# Side-chain swaps in a nanobody against the peroxide operon regulator

The target is the bacterial peroxide operon regulator: MALNKVFGNIFPMNNLENKKFFSNIKLTNARKSILDLLLDSKRPLSYEDIKNDIVMDKATFYRNITFFEEHKLINSFESNDKKRYFEIKDKEHLHFICDICSNIECIFEKPNFSLKNYKIENIILKGQCKDCNKNG

The starting nanobody, numbered sequentially along its chain: EVQLVESGGGLVQAGGSLRLSCAASGFTSSNWFMGWYRQAPGKQRVVVASILYDVLRQYPDSVKGRFTISRDNAKNTVYLQMNSLKPEDTAVYYCAKLEGLDQEPEHWGQGTQVTVSS

Here is the predicted structure of the unmutated complex.
């Protein structure tokens, strides 16, 4: 009895019920590679930022983005360069976009206002960053 | 080293509530799928809740609407709020780190006993 538990007590049936539970979230190697890049980044990334680090074409990339958006795993927004940027959806934060250098900063300070009966999904600040605002 | 420590189990009457906690160390739990599993006597460990980041939460039909998984990232801790408990919820509850959804968890806590009396 104890020896059987050491060697041969692994049955696929334990895995099958749990496997069926997780089957509606298919984390393929392609999807894992995108999520890992977004997780490692300190800032939002575009397709152009990522394309050389993934093994998939552009159409496949955007299909995976759609999957992540449908499951609310990522945020996306368009910046001044007309490119879409992506990030892992974890903490609420704002983005600052510099009109001169196009840098995108994540701002974790909470705004001191409330809007009754609104659902706010993104707050984007635009202007000149401190590096570009030399004579402000 | 990955460590998971469950707490909050106990004896409760049917219809009652319990909140389980899973304190994680050795990794940042918010970067991973985390799960709660339960094992009744003579049965397999089965998932009862999973969470990825702060947003993707899943439950089997047997507990949907009664159980809620959540996390406090500042404490690196995952919770399971169990409401409207039934005798069939009696089990040892385990917290697990999910390295992949196509494989068994490699890292488990020690488990915490939940007993629901009629």
């Amino acid at each position: 009895m104890a020896l059987n538990k050491v060697f041969g007590n692994i049955f696929p049936m334990n895995n099958l019920e749990n496997k069926k539970f997780f089957s509606n979230i298919k984390l393929t190697n392609a999807r894992k590679s995108i999520l890992d890049l977004l997780l490692d980044s300190k800032r939002p990334l575009s397709y152009e930022d990522i394309k050389n680090d993934i093994v998939m074409d552009k159409a496949t990339f955007y299909r995976n983005i759609t999957f992540f958006e449908e499951h609310k795993l990522i945020n996306s927004f368009e910046s001044n360069d007309k490119k879409r940027y992506f990030e892992i959806k974890d903490k609420e934060h704002l983005h600052f976009i510099c009109d001169i250098c196009s840098n995108i900063e994540c701002i974790f300070e909470k705004p001191n206002f409330s809007l009754k009966n609104y659902k706010i999904e993104n707050i984007i600040l635009k202007g000149q960053c401190k590096d570009c605002n030399k004579n402000g | 080293e990955v460590q998971l420590v469950e707490s909050g189990g106990g004896l409760v009457q049917a219809g009652g509530s319990l909140r389980l906690s899973c304190a994680a160390s050795g990794f940042t739990s918010s970067n991973w799928f985390m799960g709660w599993y339960r094992q009744a006597p003579g049965k397999q460990r089965v998932v009862v809740a999973s969470i990825l980041y702060d947003v993707l939460r899943q439950y089997p039909d047997s507990v949907k609407g009664r159980f809620t998984i959540s996390r406090d990232n500042a404490k690196n801790t995952v919770y399971l709020q169990m409401n409207s408990l039934k005798p069939e919820d009696t089990a040892v509850y385990y917290c697990a780190k999910l390295e992949g959804l196509d494989q068994e968890p490699e890292h488990w806590g020690q488990g915490t006993q939940v007993t629901v009396s009629s």

All structures and binding effects here are computed, not measured.

## S50F

There is reason to expect that S50F, in the binder's CDR2, leaves binding about where it was. Neither the starting design nor this variant docks convincingly, so we cannot tell what the added ring touches. The starting design remains the baseline.

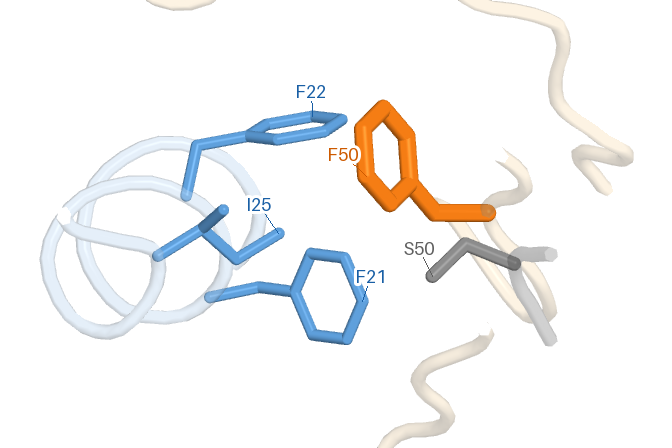
S50F with target F21, F22 and I25, showing the old side chain in gray, the new in orange and target residues in blue. Each close-up shows one of several predicted models, with close polar atoms joined by dashes; the discussion ignores those that don't recur across predictions.

## Q58K/L98G

Basically, Q58K/L98G moves predicted binding neither up nor down. One swap adds a positive charge to CDR2 and the other strips a hydrophobic side chain from CDR3. The binder still has no reliable placement, and neither swap is kept.

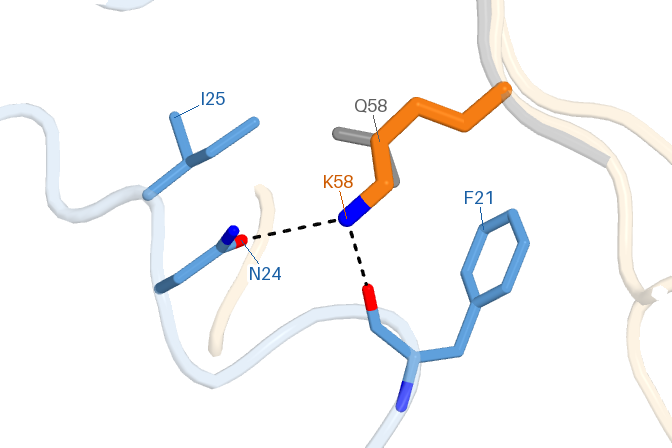
Q58K with target F21, N24 and I25, the old binder superimposed on the new pose.

## Y53V

With Y53V, the binder is predicted to hold the target about as well as before. Trading this CDR2 ring for a small branched side chain leaves the docking unresolved, so the tie says little about tyrosine's value in a formed interface. Y53 stays.

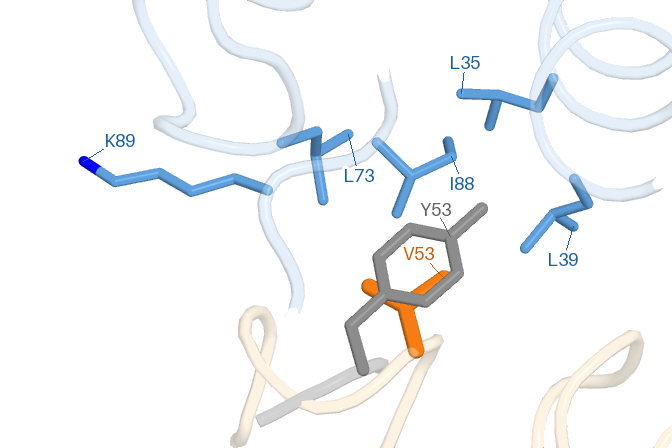
Y53V with target L35, L39, L73, I88 and K89.

## D54R

For D54R, the computed call is better. The binder now adopts a credible pose, in which R54 of CDR2 lies against target D90 and forms a salt bridge with it. An aspartate there would put two negative charges together, so the gain may come from relieving repulsion, from the new ion pair, or both. This variant becomes the baseline.

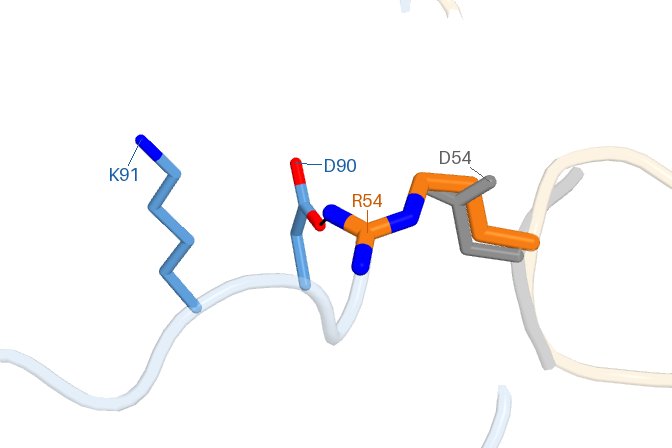
D54R with target D90 and K91, the old binder superimposed on the new pose.

## S30R

We can expect S30R to make binding neither stronger nor weaker. In CDR1, S30 has no consistent partner, whereas the arginine rests on target L39 and pairs with target D40. Binder L101 also picks up target K26. The extra contacts bring no clear benefit, perhaps because immobilizing a long, solvated side chain has its own cost. The baseline is unchanged.

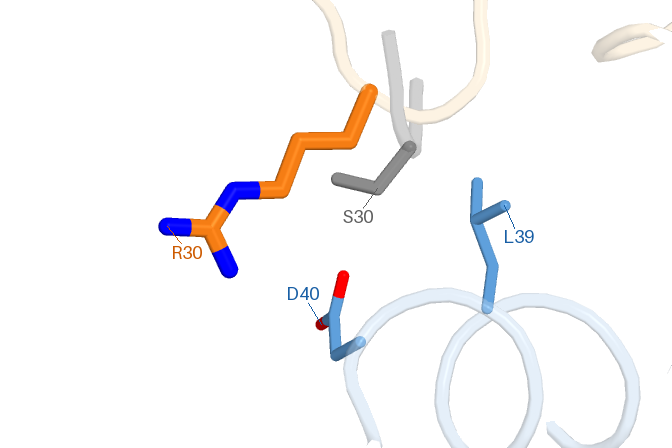
S30R with target L39 and D40.

## S30R/R54N/Q58M

Together, S30R/R54N/Q58M push predicted binding upward. R30 again reaches target L39, but this time its salt bridge goes to target D90. N54 stays against D90 while giving up the ion pair, so that role effectively passes from CDR2 to CDR1.

M58 loses the glutamine's hydrogen bond to the backbone of target F21 but keeps contact with F21 and I25, a greasy surface that plausibly suits methionine. Binder F33 also gains target L27. No single swap can take the credit, and all three enter the baseline.

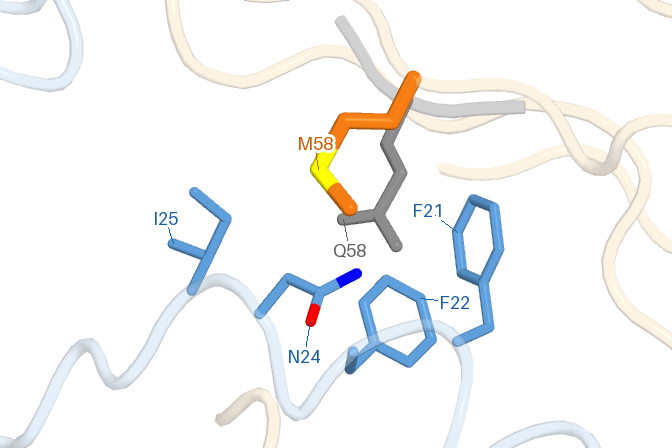
Q58M with target F21, F22, N24 and I25.

## V55I/Y59D

With V55I/Y59D, the modelled binder holds the target far less firmly. In the baseline's CDR2, V55 sits against target L73 and Y59 just grazes target F21; the variant no longer docks reliably. Extra bulk at 55 or a carboxylate near the target's phenylalanine could be responsible, and both swaps are dropped.

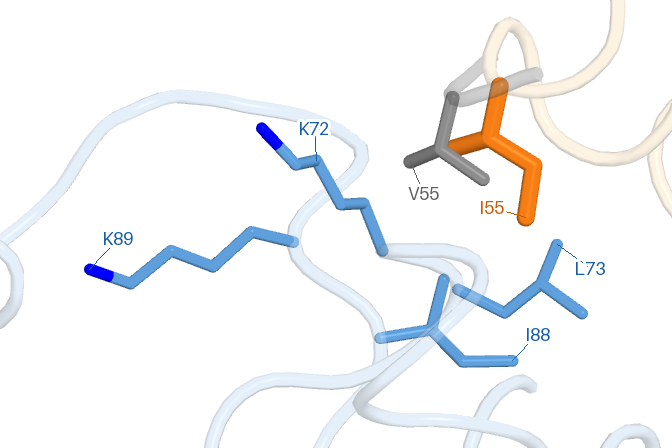
V55I with target K72, L73, I88 and K89, the variant superimposed on the baseline pose.

## W32V/S50D

The prediction for W32V/S50D: far worse, with no dependable pose left. W32 in CDR1 has no lasting target contact in the baseline, though it may support the loop. S50 lies against target F22, where an aspartate would probably shed water without finding a compensating charge. Either swap could do the damage, and the baseline stands.

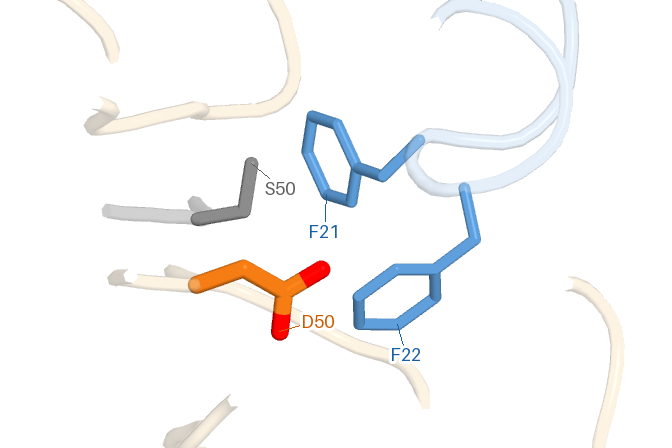
S50D with target F21 and F22.

## R30L/L56S/L101Y

There is reason to expect weaker binding from R30L/L56S/L101Y. Binder position 30 gives up target L39 and the D90 salt bridge, leaving a leucine against target D36. In CDR2, L56 covers target I25 and L73, while the smaller serine only brushes L73. In CDR3, tyrosine at 101 keeps target F22 but exchanges I25 for K26.

The binder shifts, bringing its F33 onto target F22 and its S50 onto target F21, while its Y53 loses a hydrogen bond to target D36. Lost charge pairing and thinner hydrophobic cover are both plausible causes. None of these swaps is kept.

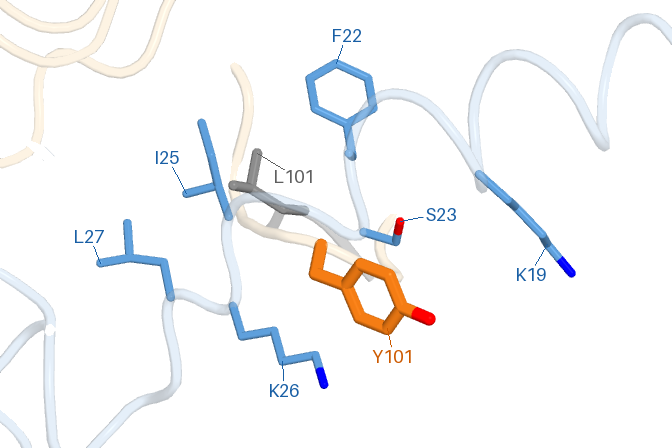
L101Y with target F22, I25, K26 and L27.

## Y53L/P105G

Basically, Y53L/P105G pushes computed binding downward. Y53 lays its ring against target L35, L39 and I88 and hydrogen-bonds to D36. Leucine keeps L39 and I88 and finds target L73, but loses L35 and the hydrogen bond.

In CDR3, P105 has no regular contact, and the glycine merely skims target M13. The pose moves, and binder Y37 and W108 meet M13 too. These additions apparently cannot offset the missing ring or a looser loop, so the baseline holds.

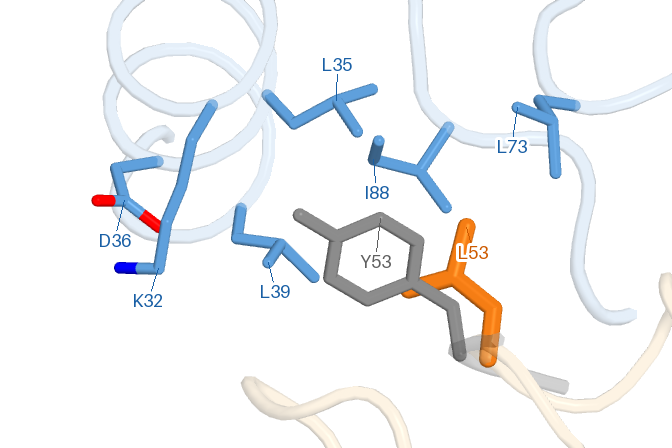
Y53L with target L35, D36, L39, L73 and I88.

## Y53D/L101F/P105A

With Y53D/L101F/P105A, the predicted grip is far weaker, and no trustworthy pose remains. In the baseline arrangement, D53 would put a charge on the tyrosine's hydrophobic patch, close to target D36. F101 would have to fit a ring where leucine meets target F22 and I25, and A105 removes proline's backbone restraint. The aspartate is a natural suspect, but it is not tested alone. The variant is discarded.

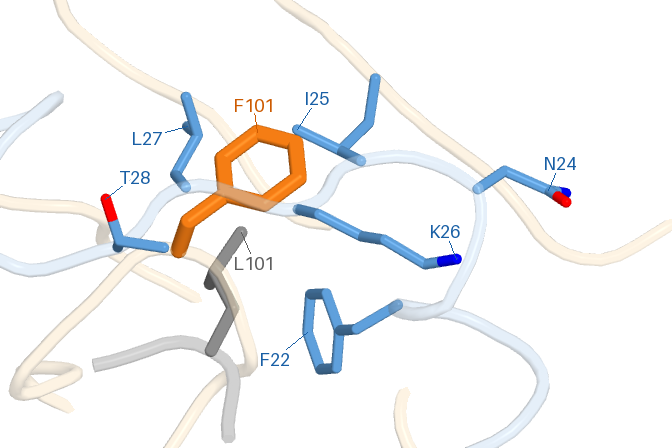
L101F with target F22, I25, K26 and L27, the variant superimposed on the baseline pose.

## N54K

For N54K, the computed call is worse. Lysine keeps the asparagine's contact with target D90 and adds a salt bridge, so the contacts alone do not explain the loss. Binder R30 already pairs with D90, and a second cation may be unwelcome. This also suggests that D54R helped at least partly by removing an acid. N54 stays.

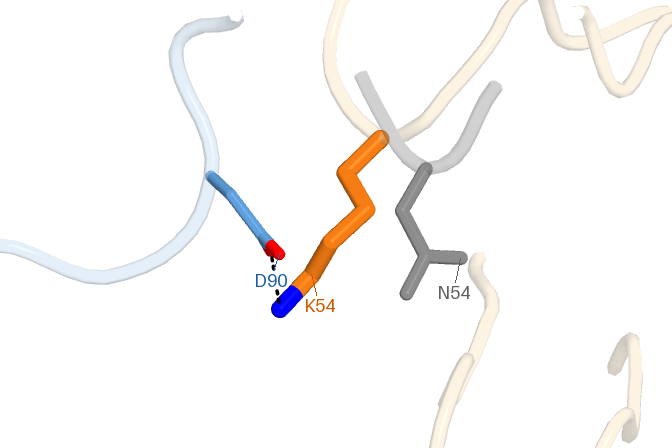
N54K with target D90.

## G100D/D102E

We can expect G100D/D102E to strengthen binding. Neither CDR3 position touches the target consistently, before or after, and binder Y53 actually loses its hydrogen bond to target D36. The contacts offer no explanation, although loop shape or longer-range electrostatics might be involved. Both swaps join the baseline.

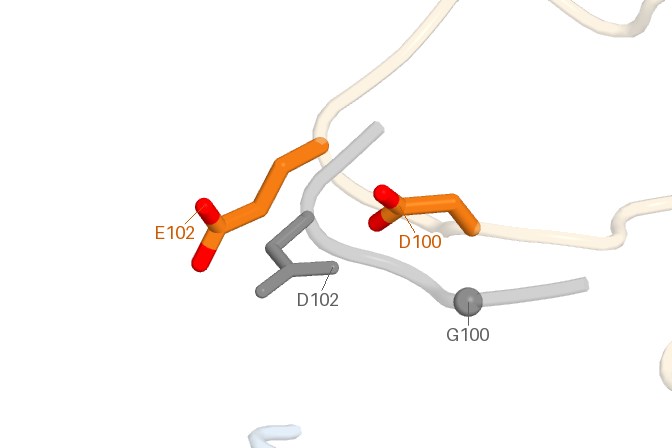
G100D/D102E, with no target residue near enough to draw.

## R30L

On its own, R30L pushes predicted binding downward. In this baseline, the arginine leans on target L39, hydrogen-bonds to its backbone and pairs with target D90; leucine holds on to nothing. Binder N54 also leaves D90, while V55 gains target K89 and L56 gains target I25. Arginine's reach and charged tip seem to matter in this setting, even though introducing it alone earlier makes little difference. R30 is retained.

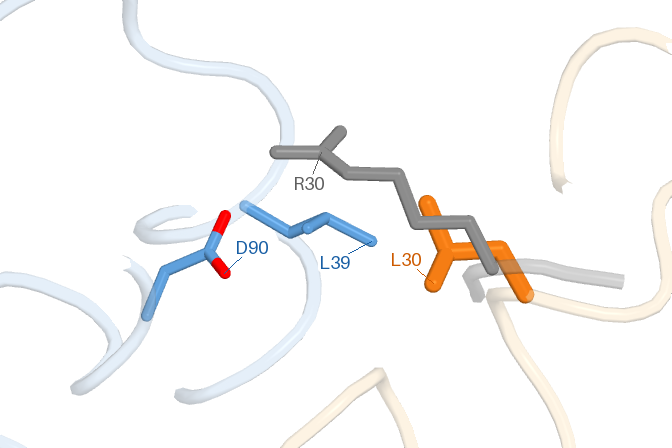
R30L with target L39 and D90.

## L98G

With L98G, the binder is predicted to hold the target more firmly. The leucine touches target F22 and glycine has no stable contact, so the benefit is probably indirect. Binder Y53 recovers its hydrogen bond to target D36, V55 gains target I88, and R30 switches its salt bridge from target D90 to D40. Meanwhile, binder F33 and L52 let go of target I25 and L73, respectively.

Less bulk in CDR3 may let the other loops seat better. The same swap shows no benefit alongside Q58K, perhaps because that binder has no settled interface to refine. Here it enters the baseline.

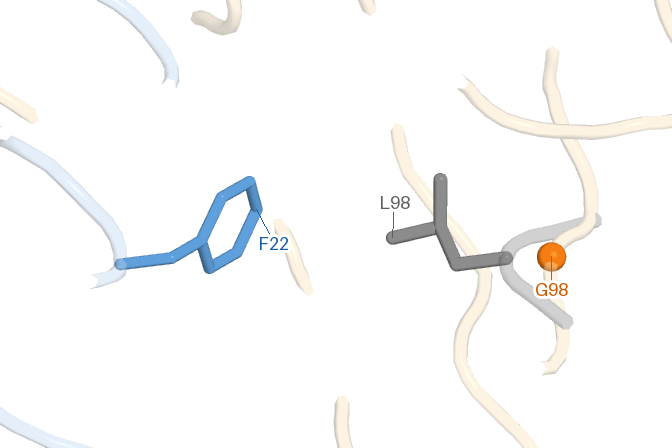
L98G with target F22.

## V55I

The prediction for V55I: far worse. Valine nestles among target L73, I88 and D90, whereas isoleucine leaves both hydrophobic partners and lies against K89 and D90. Binder Y53 also loses target I88, and N54 loses D90. One extra methylene seems too much for this spot, which could also account for the V55I/Y59D result. V55 stays.

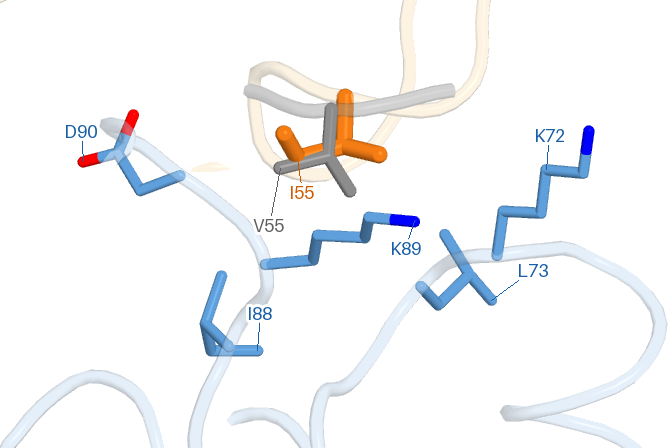
V55I with target K72, L73, I88, K89 and D90.

## What this target wants from a binder

The best design carries S30R/D54N/Q58M/L98G/G100D/D102E: EVQLVESGGGLVQAGGSLRLSCAASGFTSRNWFMGWYRQAPGKQRVVVASILYNVLRMYPDSVKGRFTISRDNAKNTVYLQMNSLKPEDTAVYYCAKGEDLEQEPEHWGQGTQVTVSS

Its predicted binding is far better than the starting design's, with moderate confidence in the modelled interface.

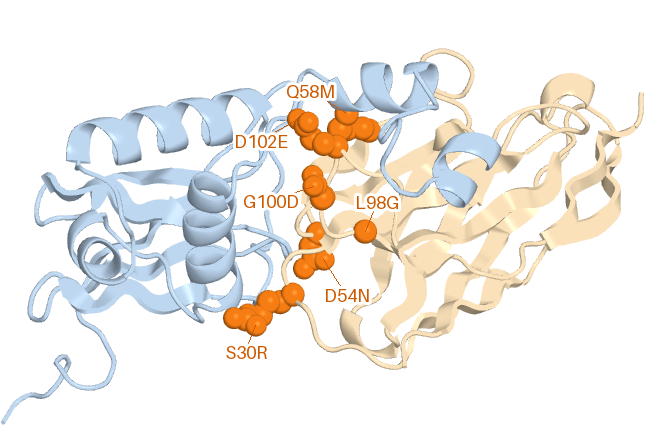
The final complex, with the target in pale blue, the binder in pale orange and side chains that differ from the start as orange spheres.

The predictions favor hydrophobic cover over two target patches. Around target F21, F22 and I25, it comes from binder F33, M58 and L101, with framework V47 and P60. Around target L35, L39, L73 and I88, it comes from Y53 and V55, with L56 spanning the two patches. Tyrosine seems to suit 53 by offering both a ring and a hydrogen bond to target D36, while 55 favors valine over the larger isoleucine.

Among polar contacts, the predictions favor arginine at 30 within reach of target D40 or D90, and neutral asparagine at 54 hydrogen-bonding to D90. Backbone hydrogen bonds also tie framework R45 and V47 to target N18. In CDR3, glycine at 98 and the D100/E102 pair are preferred, apparently for indirect reasons.

The predictions argue against leucine at 30, isoleucine at 55, and either aspartate at 54 or lysine there once R30 is present. Less certainly, since those swaps come in combinations, they disfavor acids at 50, 53 and 59 and smaller side chains at 53 and 56.